Antibody Fv variants against a bacterial helix-turn-helix protein

Target, a bacterial helix-turn-helix protein: MELTSIGKNIRKFRHALSLRLEDLAEKAGLSVNYVGALERGEKFPSLGSFILIANALEVSADLLLADVLTAGYTVKESLLAEKLDGLSVPQRNQVYTVLDALLQTIQ

Starting Fv, numbered sequentially along each chain: VH: QITLKESGPTLVKPTQTLTLTCTVSGFSGGYPTDNWIRQPPGKALEWLGVIGPLGSTKYNAAFMSRLTITKDNSKNQVVLTMNNMDPVDTATYYCARITLSPDGNTFAYWGQGTLVTVSS VL: DIQMTQSPSSLSASVGDRVTITCKASQDVEKYLAWYQQKPGKAPKLLIYDASTRATGVPDRFSGSGYGTDFTFTISSLQPEDIATYFCQQSDYSPPTFGQGTKLEIK

Co-folded model of the target and the binder:
Amino acid sequence: MELTSIGKNIRKFRHALSLRLEDLAEKAGLSVNYVGALERGEKFPSLGSFILIANALEVSADLLLADVLTAGYTVKESLLAEKLDGLSVPQRNQVYTVLDALLQTIQ
Amino acid sequence: QITLKESGPTLVKPTQTLTLTCTVSGFSGGYPTDNWIRQPPGKALEWLGVIGPLGSTKYNAAFMSRLTITKDNSKNQVVLTMNNMDPVDTATYYCARITLSPDGNTFAYWGQGTLVTVSS
Amino acid sequence: DIQMTQSPSSLSASVGDRVTITCKASQDVEKYLAWYQQKPGKAPKLLIYDASTRATGVPDRFSGSGYGTDFTFTISSLQPEDIATYFCQQSDYSPPTFGQGTKLEIK
Repeated sequence: MELTSIGKNIRKFRHALSLRLEDLAEKAGLSVNYVGALERGEKFPSLGSFILIANALEVSADLLLADVLTAGYTVKESLLAEKLDGLSVPQRNQVYTVLDALLQTIQ
Repeated sequence: QITLKESGPTLVKPTQTLTLTCTVSGFSGGYPTDNWIRQPPGKALEWLGVIGPLGSTKYNAAFMSRLTITKDNSKNQVVLTMNNMDPVDTATYYCARITLSPDGNTFAYWGQGTLVTVSS
Repeated sequence: DIQMTQSPSSLSASVGDRVTITCKASQDVEKYLAWYQQKPGKAPKLLIYDASTRATGVPDRFSGSGYGTDFTFTISSLQPEDIATYFCQQSDYSPPTFGQGTKLEIK
């Protein structure tokens, strides 16, 4: 089990928000040393710390766990992917256009 | 395929407030962050700030006293407000999006840019 | 802030030539370095991320290498459409920062 991927994903999402390590630690209410150790894979987060980090990074838990979970959101996307496999590129783009429009109305 | 487009005034007088809107259309997937980046004529790009998927912001310390980035309720517009403009702020202003995808977390999607000139 | 220094500031080469541009970061940015192409009046286009990974749709004549502070961007066989300014950018530190650019011209 490659649990260092959780730390790598924490860093990846922190970079996407242009946060320094200190900024993420402050947002999550955790020490800088602890968040640093998590990113380097030297420690594993408790469930509480994991939730605080996911919320501070504004991502779902599934994205932080994407490289270690076998069943997370991949199952739902896999079923959609199977339905799309028989479609041409223009047909797939049409499906995605409808999804985007639908998502806009739900907000 | 997503498209970003900047809109707003192209001429601003010193001390005035600049408001630029980035309109995002299409679907990019993931948890995008939206950024404002500017390029003064003949100079390097300068990152101004970012707004996250749920509205948290981070600003470049050099500009943070006069810079605000907000999202429209529709999540499809990102607004830059920059107070007290000065001629040195003359630049092309871009919005750019990072998506958390296999293509990495870099500025993969850019608007066309809009030139803002600050002069009397 | 991390200073990104490119070399050379401009260069002129013939179609078919191998072109090399370097970028030096003032501090260790690990692999978190990108290369962009910018044509006059246009937005930057991402070519390389994570130092060496080509973005989707980028021709294989474009490549990058390096880790830490010293990075190299290469065009293996220059084409007429490659006339542009090329920039490096680091994303390991906040704020993300860009090189001053290298203007590439065809003889």

All structures and binding effects described here came from computation, and none was measured.

Candidate 1. Heavy-chain Y31F+L100T was predicted to impair binding relative to the starting design. Heavy-chain Y31 had rested against target V59 and L63 and hydrogen-bonded to target S60, while heavy-chain L100 had covered target F13 and A16. The candidate could not be placed reliably on the target. Losing the tyrosine hydroxyl or shrinking the leucine to a polar threonine could each have mattered, but their effects were not separated.

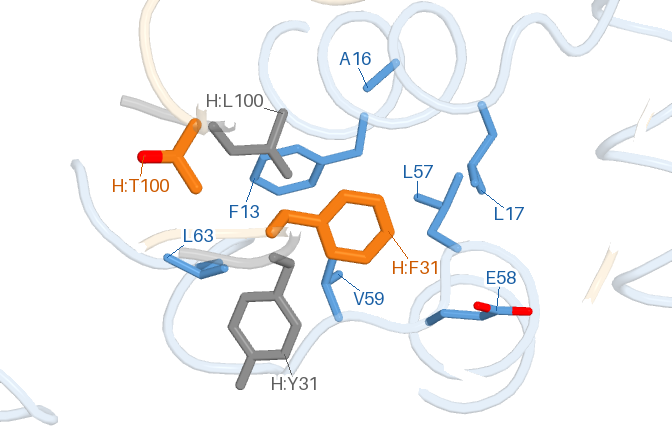
Heavy-chain Y31F+L100T overlaid on the earlier pose near target F13, A16, V59 and L63, with old side chains gray, new ones orange and target residues blue. The close-ups each come from a single predicted structure, whose polar contacts are dashed; the description keeps to bonds found in a majority of the models.

Candidate 2. With heavy-chain L54S, the modelled interaction stayed about as strong, and the starting design was retained. Like leucine, serine lay against target E58 and hydrogen-bonded to it through the backbone. The pose moved, so that heavy-chain Y31 gained contacts with target F13, L17 and L57 while heavy-chain T33 lost its hydrogen bond to target A16 and its contact with L17. These gains and losses may have cancelled.

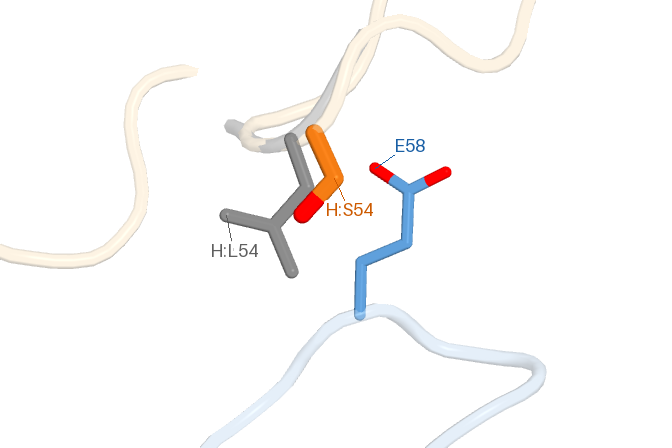
Heavy-chain L54S beside target E58, with the old binder overlaid on the new pose.

Candidate 3. Heavy-chain V50W + light-chain Y32W was computed to be strongly unfavorable. The valine had touched target L17, and the tyrosine had leaned on target R11 and H15. No dependable binding arrangement emerged with the two tryptophans. Crowding was a plausible cause, especially where a small valine gave way to a large indole, although neither change could be blamed alone.

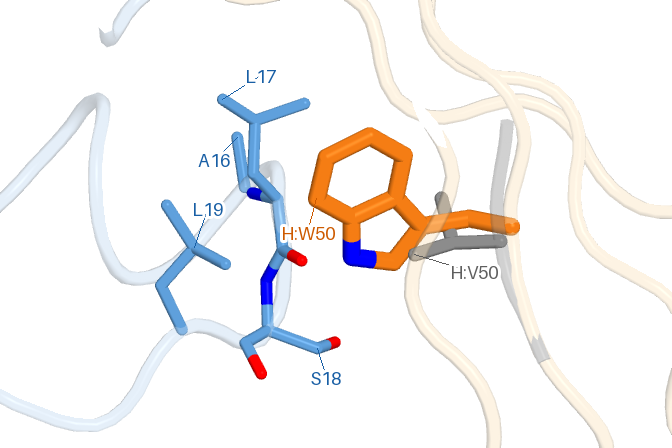
Heavy-chain V50W overlaid on the earlier pose near target A16, L17, S18 and L19.

Candidate 4. Light-chain Y32Q made the modelled interaction much weaker. The tyrosine ring in CDR-L1 had offered a broad, flat surface to R11 and H15, which lay one turn apart on a target helix. Flexible, polar glutamine probably could not replace that surface, though the new complex was too uncertain for its contacts to be read.

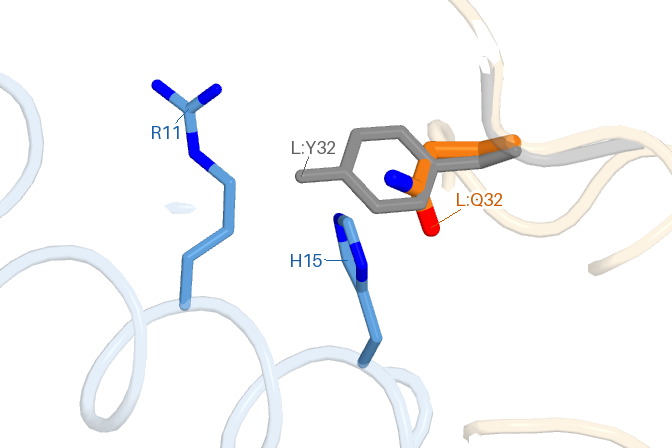
Light-chain Y32Q overlaid on the earlier pose beside target R11 and H15.

Candidate 5. Heavy-chain G52Q was predicted to impair binding severely. This CDR-H2 glycine had only grazed target L17 and E58, and the candidate had no well-defined placement. A glycine with little contact can still matter: there may have been no room for a long side chain, or the loop may have needed glycine's backbone freedom.

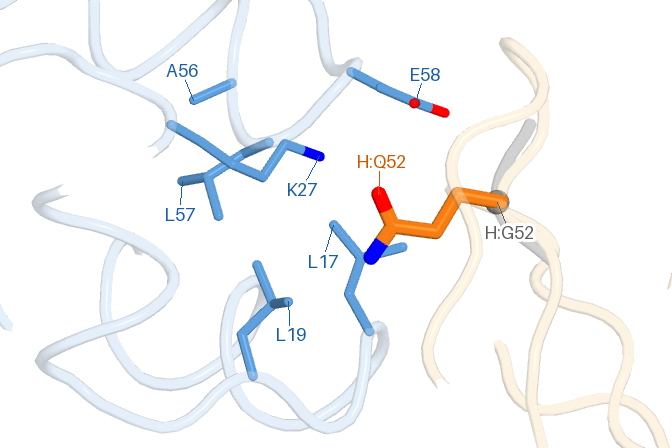
Heavy-chain G52Q overlaid on the earlier pose near target L17, L19, K27 and E58.

Candidate 6. Heavy-chain S56T was computed to be favorable and became the best design so far. The CDR-H2 serine had hydrogen-bonded to target K27 and E58, with a further bond from its backbone to E58. Threonine preserved these bonds and also packed against both target residues. Its extra methyl group appeared to improve the fit without sacrificing the hydroxyl that suited the two charged partners.

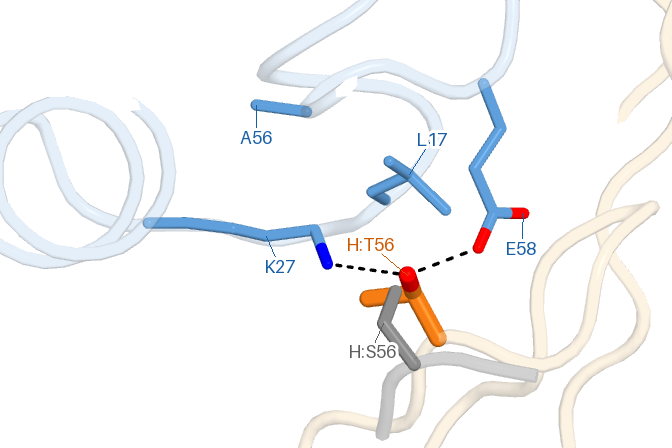
Heavy-chain S56T with target L17, K27, A56 and E58.

Candidate 7. After heavy-chain L54E + light-chain S94Y, the modelled interaction was far weaker than in the best design so far. The leucine had contacted target E58, and the serine had hydrogen-bonded to the backbone of target S18. The new contacts could not be established. Glutamate may have been repelled by target E58, and tyrosine may have been too large for the serine's site, but either could have dominated.

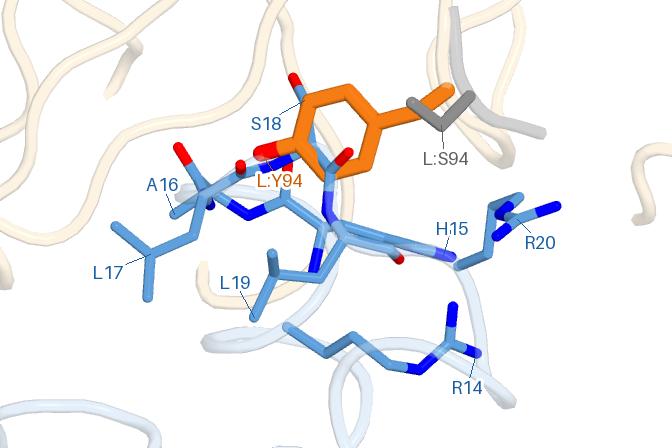
Light-chain S94Y overlaid on the earlier pose near target R14, H15, S18 and R20.

Candidate 8. Heavy-chain T106R was predicted to improve binding and was carried forward with heavy-chain S56T. Neither threonine nor arginine at this CDR-H3 position touched the target consistently. The binder shifted, bringing heavy-chain Y31 onto target F13 and heavy-chain L100 onto target K12, while heavy-chain T33 left target L17 and heavy-chain I98 left target A16. The benefit may have come indirectly through loop positioning, since no contact of the arginine explained it.

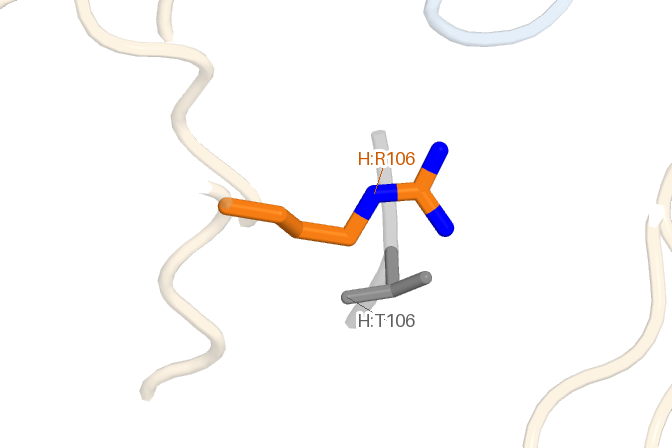
Heavy-chain T106R, with the old binder overlaid on the new pose and no target residue close enough to draw.

Candidate 9. Heavy-chain S28I + light-chain D92T was computed to be highly unfavorable. Heavy-chain position 28 made no lasting target contact before or after. The light-chain aspartate had hydrogen-bonded to target H15 through its side chain, whereas threonine did so through its backbone. The pose also moved: heavy-chain T33 lost target A16 and heavy-chain L100 lost target K12, which were picked up by heavy-chain N105 and P102, respectively. Removing a negative charge beside a basic target helix may have contributed, though that change was not tried alone.

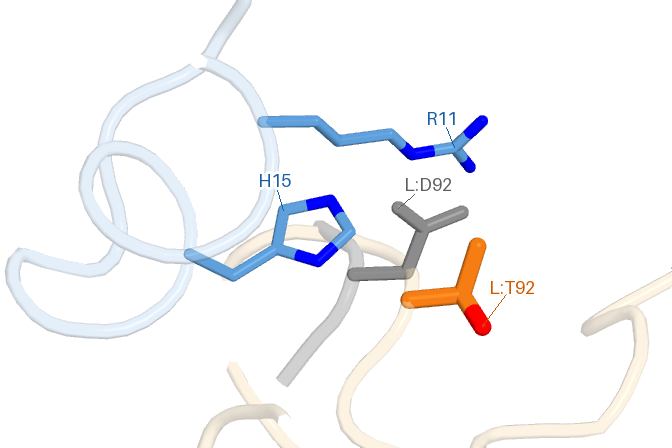
Light-chain D92T with target R11 and H15.

Candidate 10. Light-chain Y32L weakened the modelled interaction. Tyrosine had spanned target R11 and H15, but leucine reached only H15. Together with the glutamine in candidate 4, this suggested that a nonpolar side chain could do part of the job, while the tyrosine ring was better shaped to cover both residues.

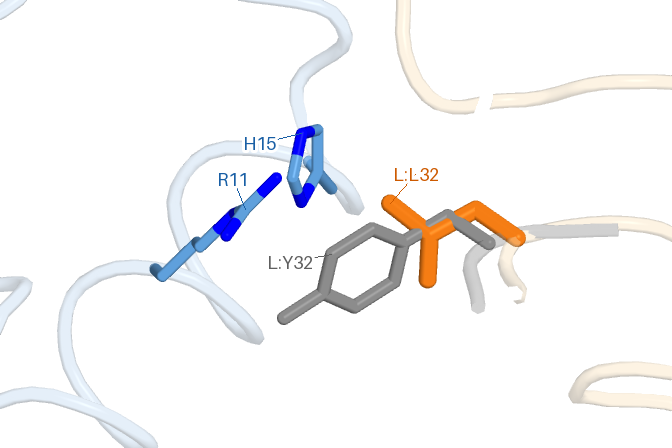
Light-chain Y32L with target R11 and H15.

Candidate 11. Light-chain S94K was predicted to impair binding greatly. The CDR-L3 serine had hydrogen-bonded to the backbone of target S18, and with lysine no trustworthy complex was obtained. A long side chain was probably ill suited to that close approach, and its positive charge may have been unwelcome near target R20.

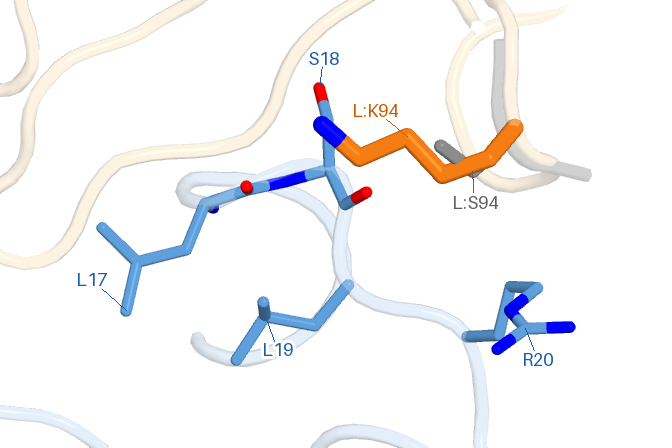
Light-chain S94K overlaid on the earlier pose near target L17, S18, L19 and R20.

Candidate 12. With heavy-chain N105A+F107Y, the modelled interaction got stronger, and both changes joined the best design so far. Neither CDR-H3 position held a persistent target contact immediately before or after the change. The only difference elsewhere was that heavy-chain Y31 stopped touching target E58. The contacts did not explain the gain, and it could not be assigned to either change.

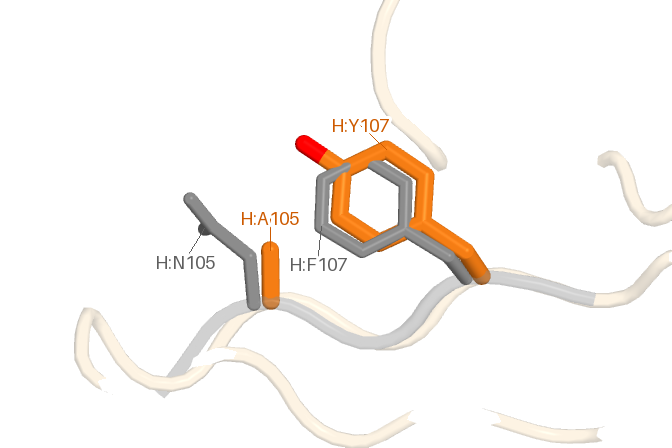
Heavy-chain N105A+F107Y, with no target residue close enough to draw.

Candidate 13. Heavy-chain G52R was computed to be very unfavorable. The glycine had again made only glancing contact with target L17 and E58, and arginine left the binder's position unresolved. Because neutral glutamine had behaved similarly, side-chain bulk or loop geometry seemed a likelier cause than charge.

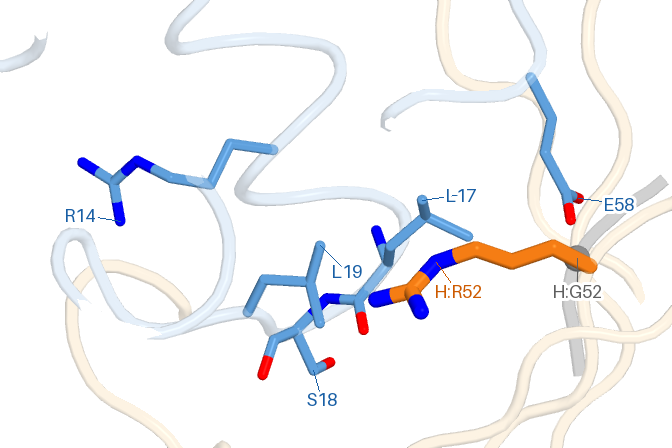
Heavy-chain G52R overlaid on the earlier pose near target R14, L17, L19 and E58.

Candidate 14. Heavy-chain Y31M was predicted to impair binding. By this stage the CDR-H1 tyrosine lay against target F13, A16 and V59 and hydrogen-bonded to the backbone of target L57. Methionine kept target F13 and V59 and exchanged A16 for L17, but made no hydrogen bond. Heavy-chain P53 gained contact with target E58. Nonpolar packing alone apparently did not make up for the ring and its hydroxyl.

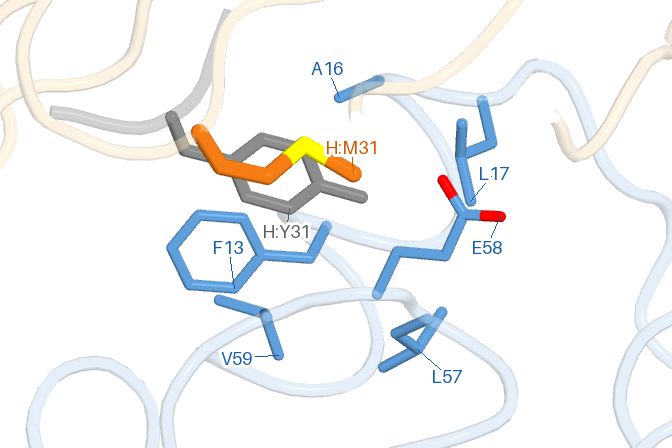
Heavy-chain Y31M near target F13, A16, L17, L57 and V59, with the old binder overlaid on the new pose.

Candidate 15. Heavy-chain T56S, a return to the starting residue, made the modelled interaction much weaker. Serine kept the hydrogen bonds to target K27 and E58 but lost the packing against them. As the pose shifted, heavy-chain G55 lost its backbone hydrogen bond to target E58, and heavy-chain Y31 gained contact with target L63. This agreed with candidate 6 and suggested that the methyl group also helped seat the surrounding loop.

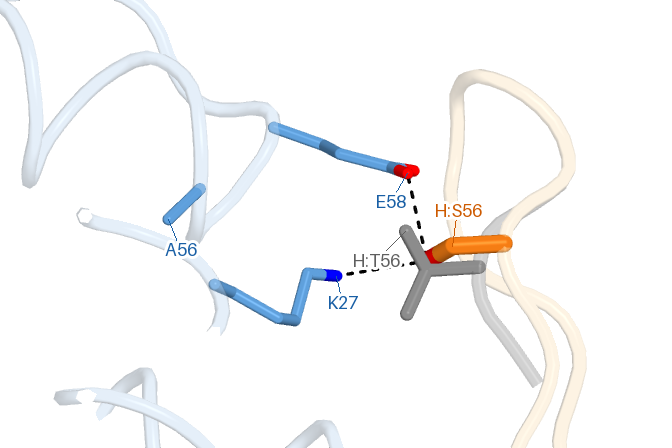
Heavy-chain T56S with target K27, A56 and E58.

Candidate 16. Heavy-chain L54N was computed to be unfavorable. Asparagine retained both the packing and the backbone hydrogen bond that leucine had made with target E58, so the contacts offered no explanation. Serine had been tolerated here in the starting design, which argued against a simple need for a hydrophobic residue.

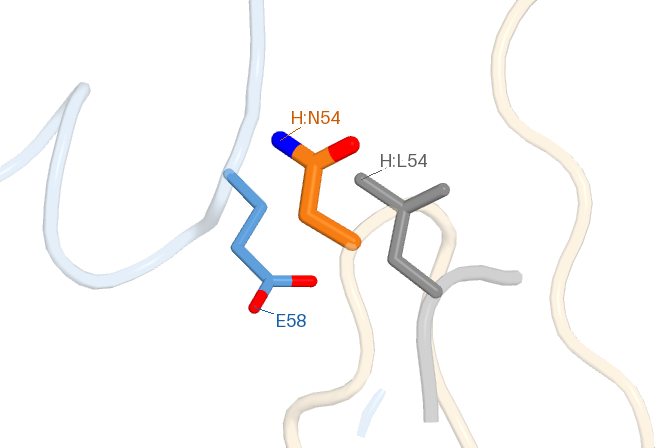
Heavy-chain L54N beside target E58.

Candidate 17. Heavy-chain Y31I + light-chain S91G was predicted to impair binding substantially. Isoleucine touched target F13, V59 and L63 but lacked the tyrosine's contact with target A16 and its hydrogen bond to the L57 backbone. Light-chain position 91 only brushed target H15, whether serine or glycine. Elsewhere, heavy-chain T33 and P53 gained target L17 and E58, respectively, and heavy-chain P102 lost target L63. The missing hydrogen bond echoed candidate 14, although a more flexible CDR-L3 could also have contributed.

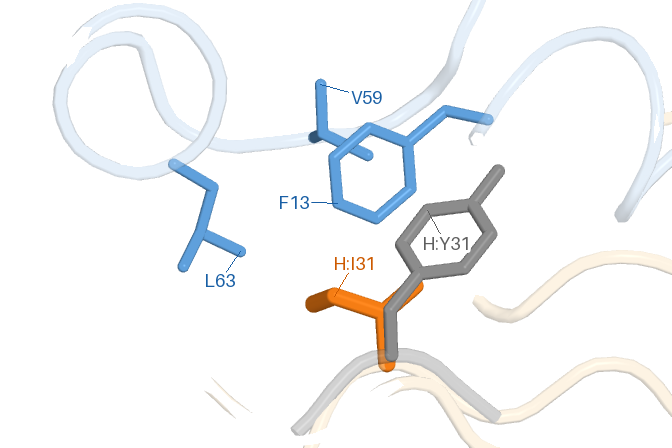
Heavy-chain Y31I near target F13, V59 and L63, with the old binder overlaid on the new pose.

Candidate 18. With heavy-chain L100G + light-chain S94R, the modelled interaction became far weaker. The leucine had rested on target K12 and F13, and the serine had bonded to the backbone of target S18. No reliable arrangement was found for the candidate. Glycine removed a nonpolar side chain, while arginine introduced bulk and positive charge as lysine had in candidate 11, so both changes were plausible causes.

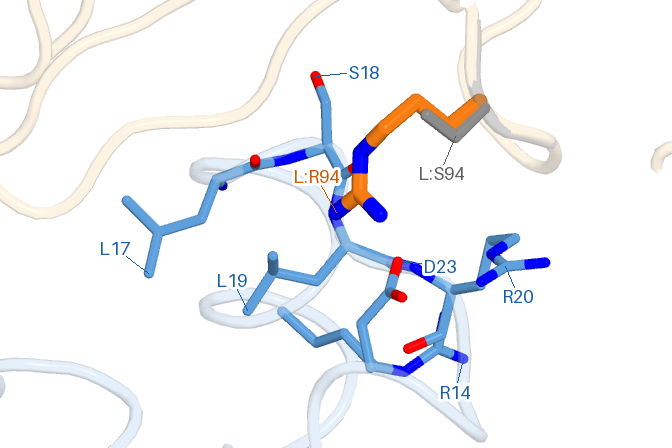
Light-chain S94R overlaid on the earlier pose near target R14, S18, R20 and D23.

The best design overall was candidate 12, which carried heavy-chain S56T+N105A+T106R+F107Y and an unchanged light chain. It was predicted to bind far better than the starting design, and its interface was modelled with confidence.

Final Fv: VH: QITLKESGPTLVKPTQTLTLTCTVSGFSGGYPTDNWIRQPPGKALEWLGVIGPLGTTKYNAAFMSRLTITKDNSKNQVVLTMNNMDPVDTATYYCARITLSPDGARYAYWGQGTLVTVSS VL: DIQMTQSPSSLSASVGDRVTITCKASQDVEKYLAWYQQKPGKAPKLLIYDASTRATGVPDRFSGSGYGTDFTFTISSLQPEDIATYFCQQSDYSPPTFGQGTKLEIK

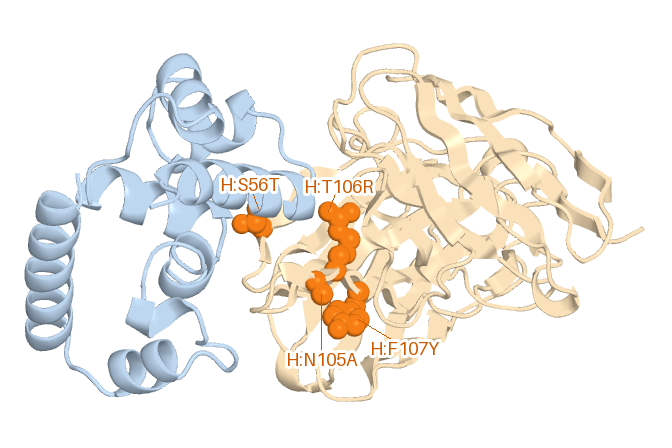
The whole final complex, with the target pale blue, the binder pale orange and the side chains of heavy-chain S56T+N105A+T106R+F107Y as orange spheres.

Against this target, the predictions favored side chains that combined close packing with hydrogen bonding. Threonine at heavy-chain 56 did both with target K27 and E58, supported by backbone bonds to E58 from heavy-chain L54 and G55. Tyrosine at heavy-chain 31 covered target F13, A16 and V59 while bonding to the L57 backbone. Around them, heavy-chain T33, W47, V50, L100 and P102 contacted target A16, S18, L17, F13 and L63, respectively, and heavy-chain K58 formed a salt bridge with target D23, although none of these was changed on its own. Heavy-chain R106 and the A105 and Y107 pair were favored without steady contacts of their own.

On the light chain, the predictions favored tyrosine at 32 across target R11 and H15, and a small serine at 94 against the backbone of target S18. Acidic light-chain E30 and D92 both paired with target R11 in the final model. The predictions argued against long side chains at heavy-chain 52 or light-chain 94, asparagine at heavy-chain 54, removal of the methyl group at heavy-chain 56, and replacement of the tyrosine at heavy-chain 31 or light-chain 32.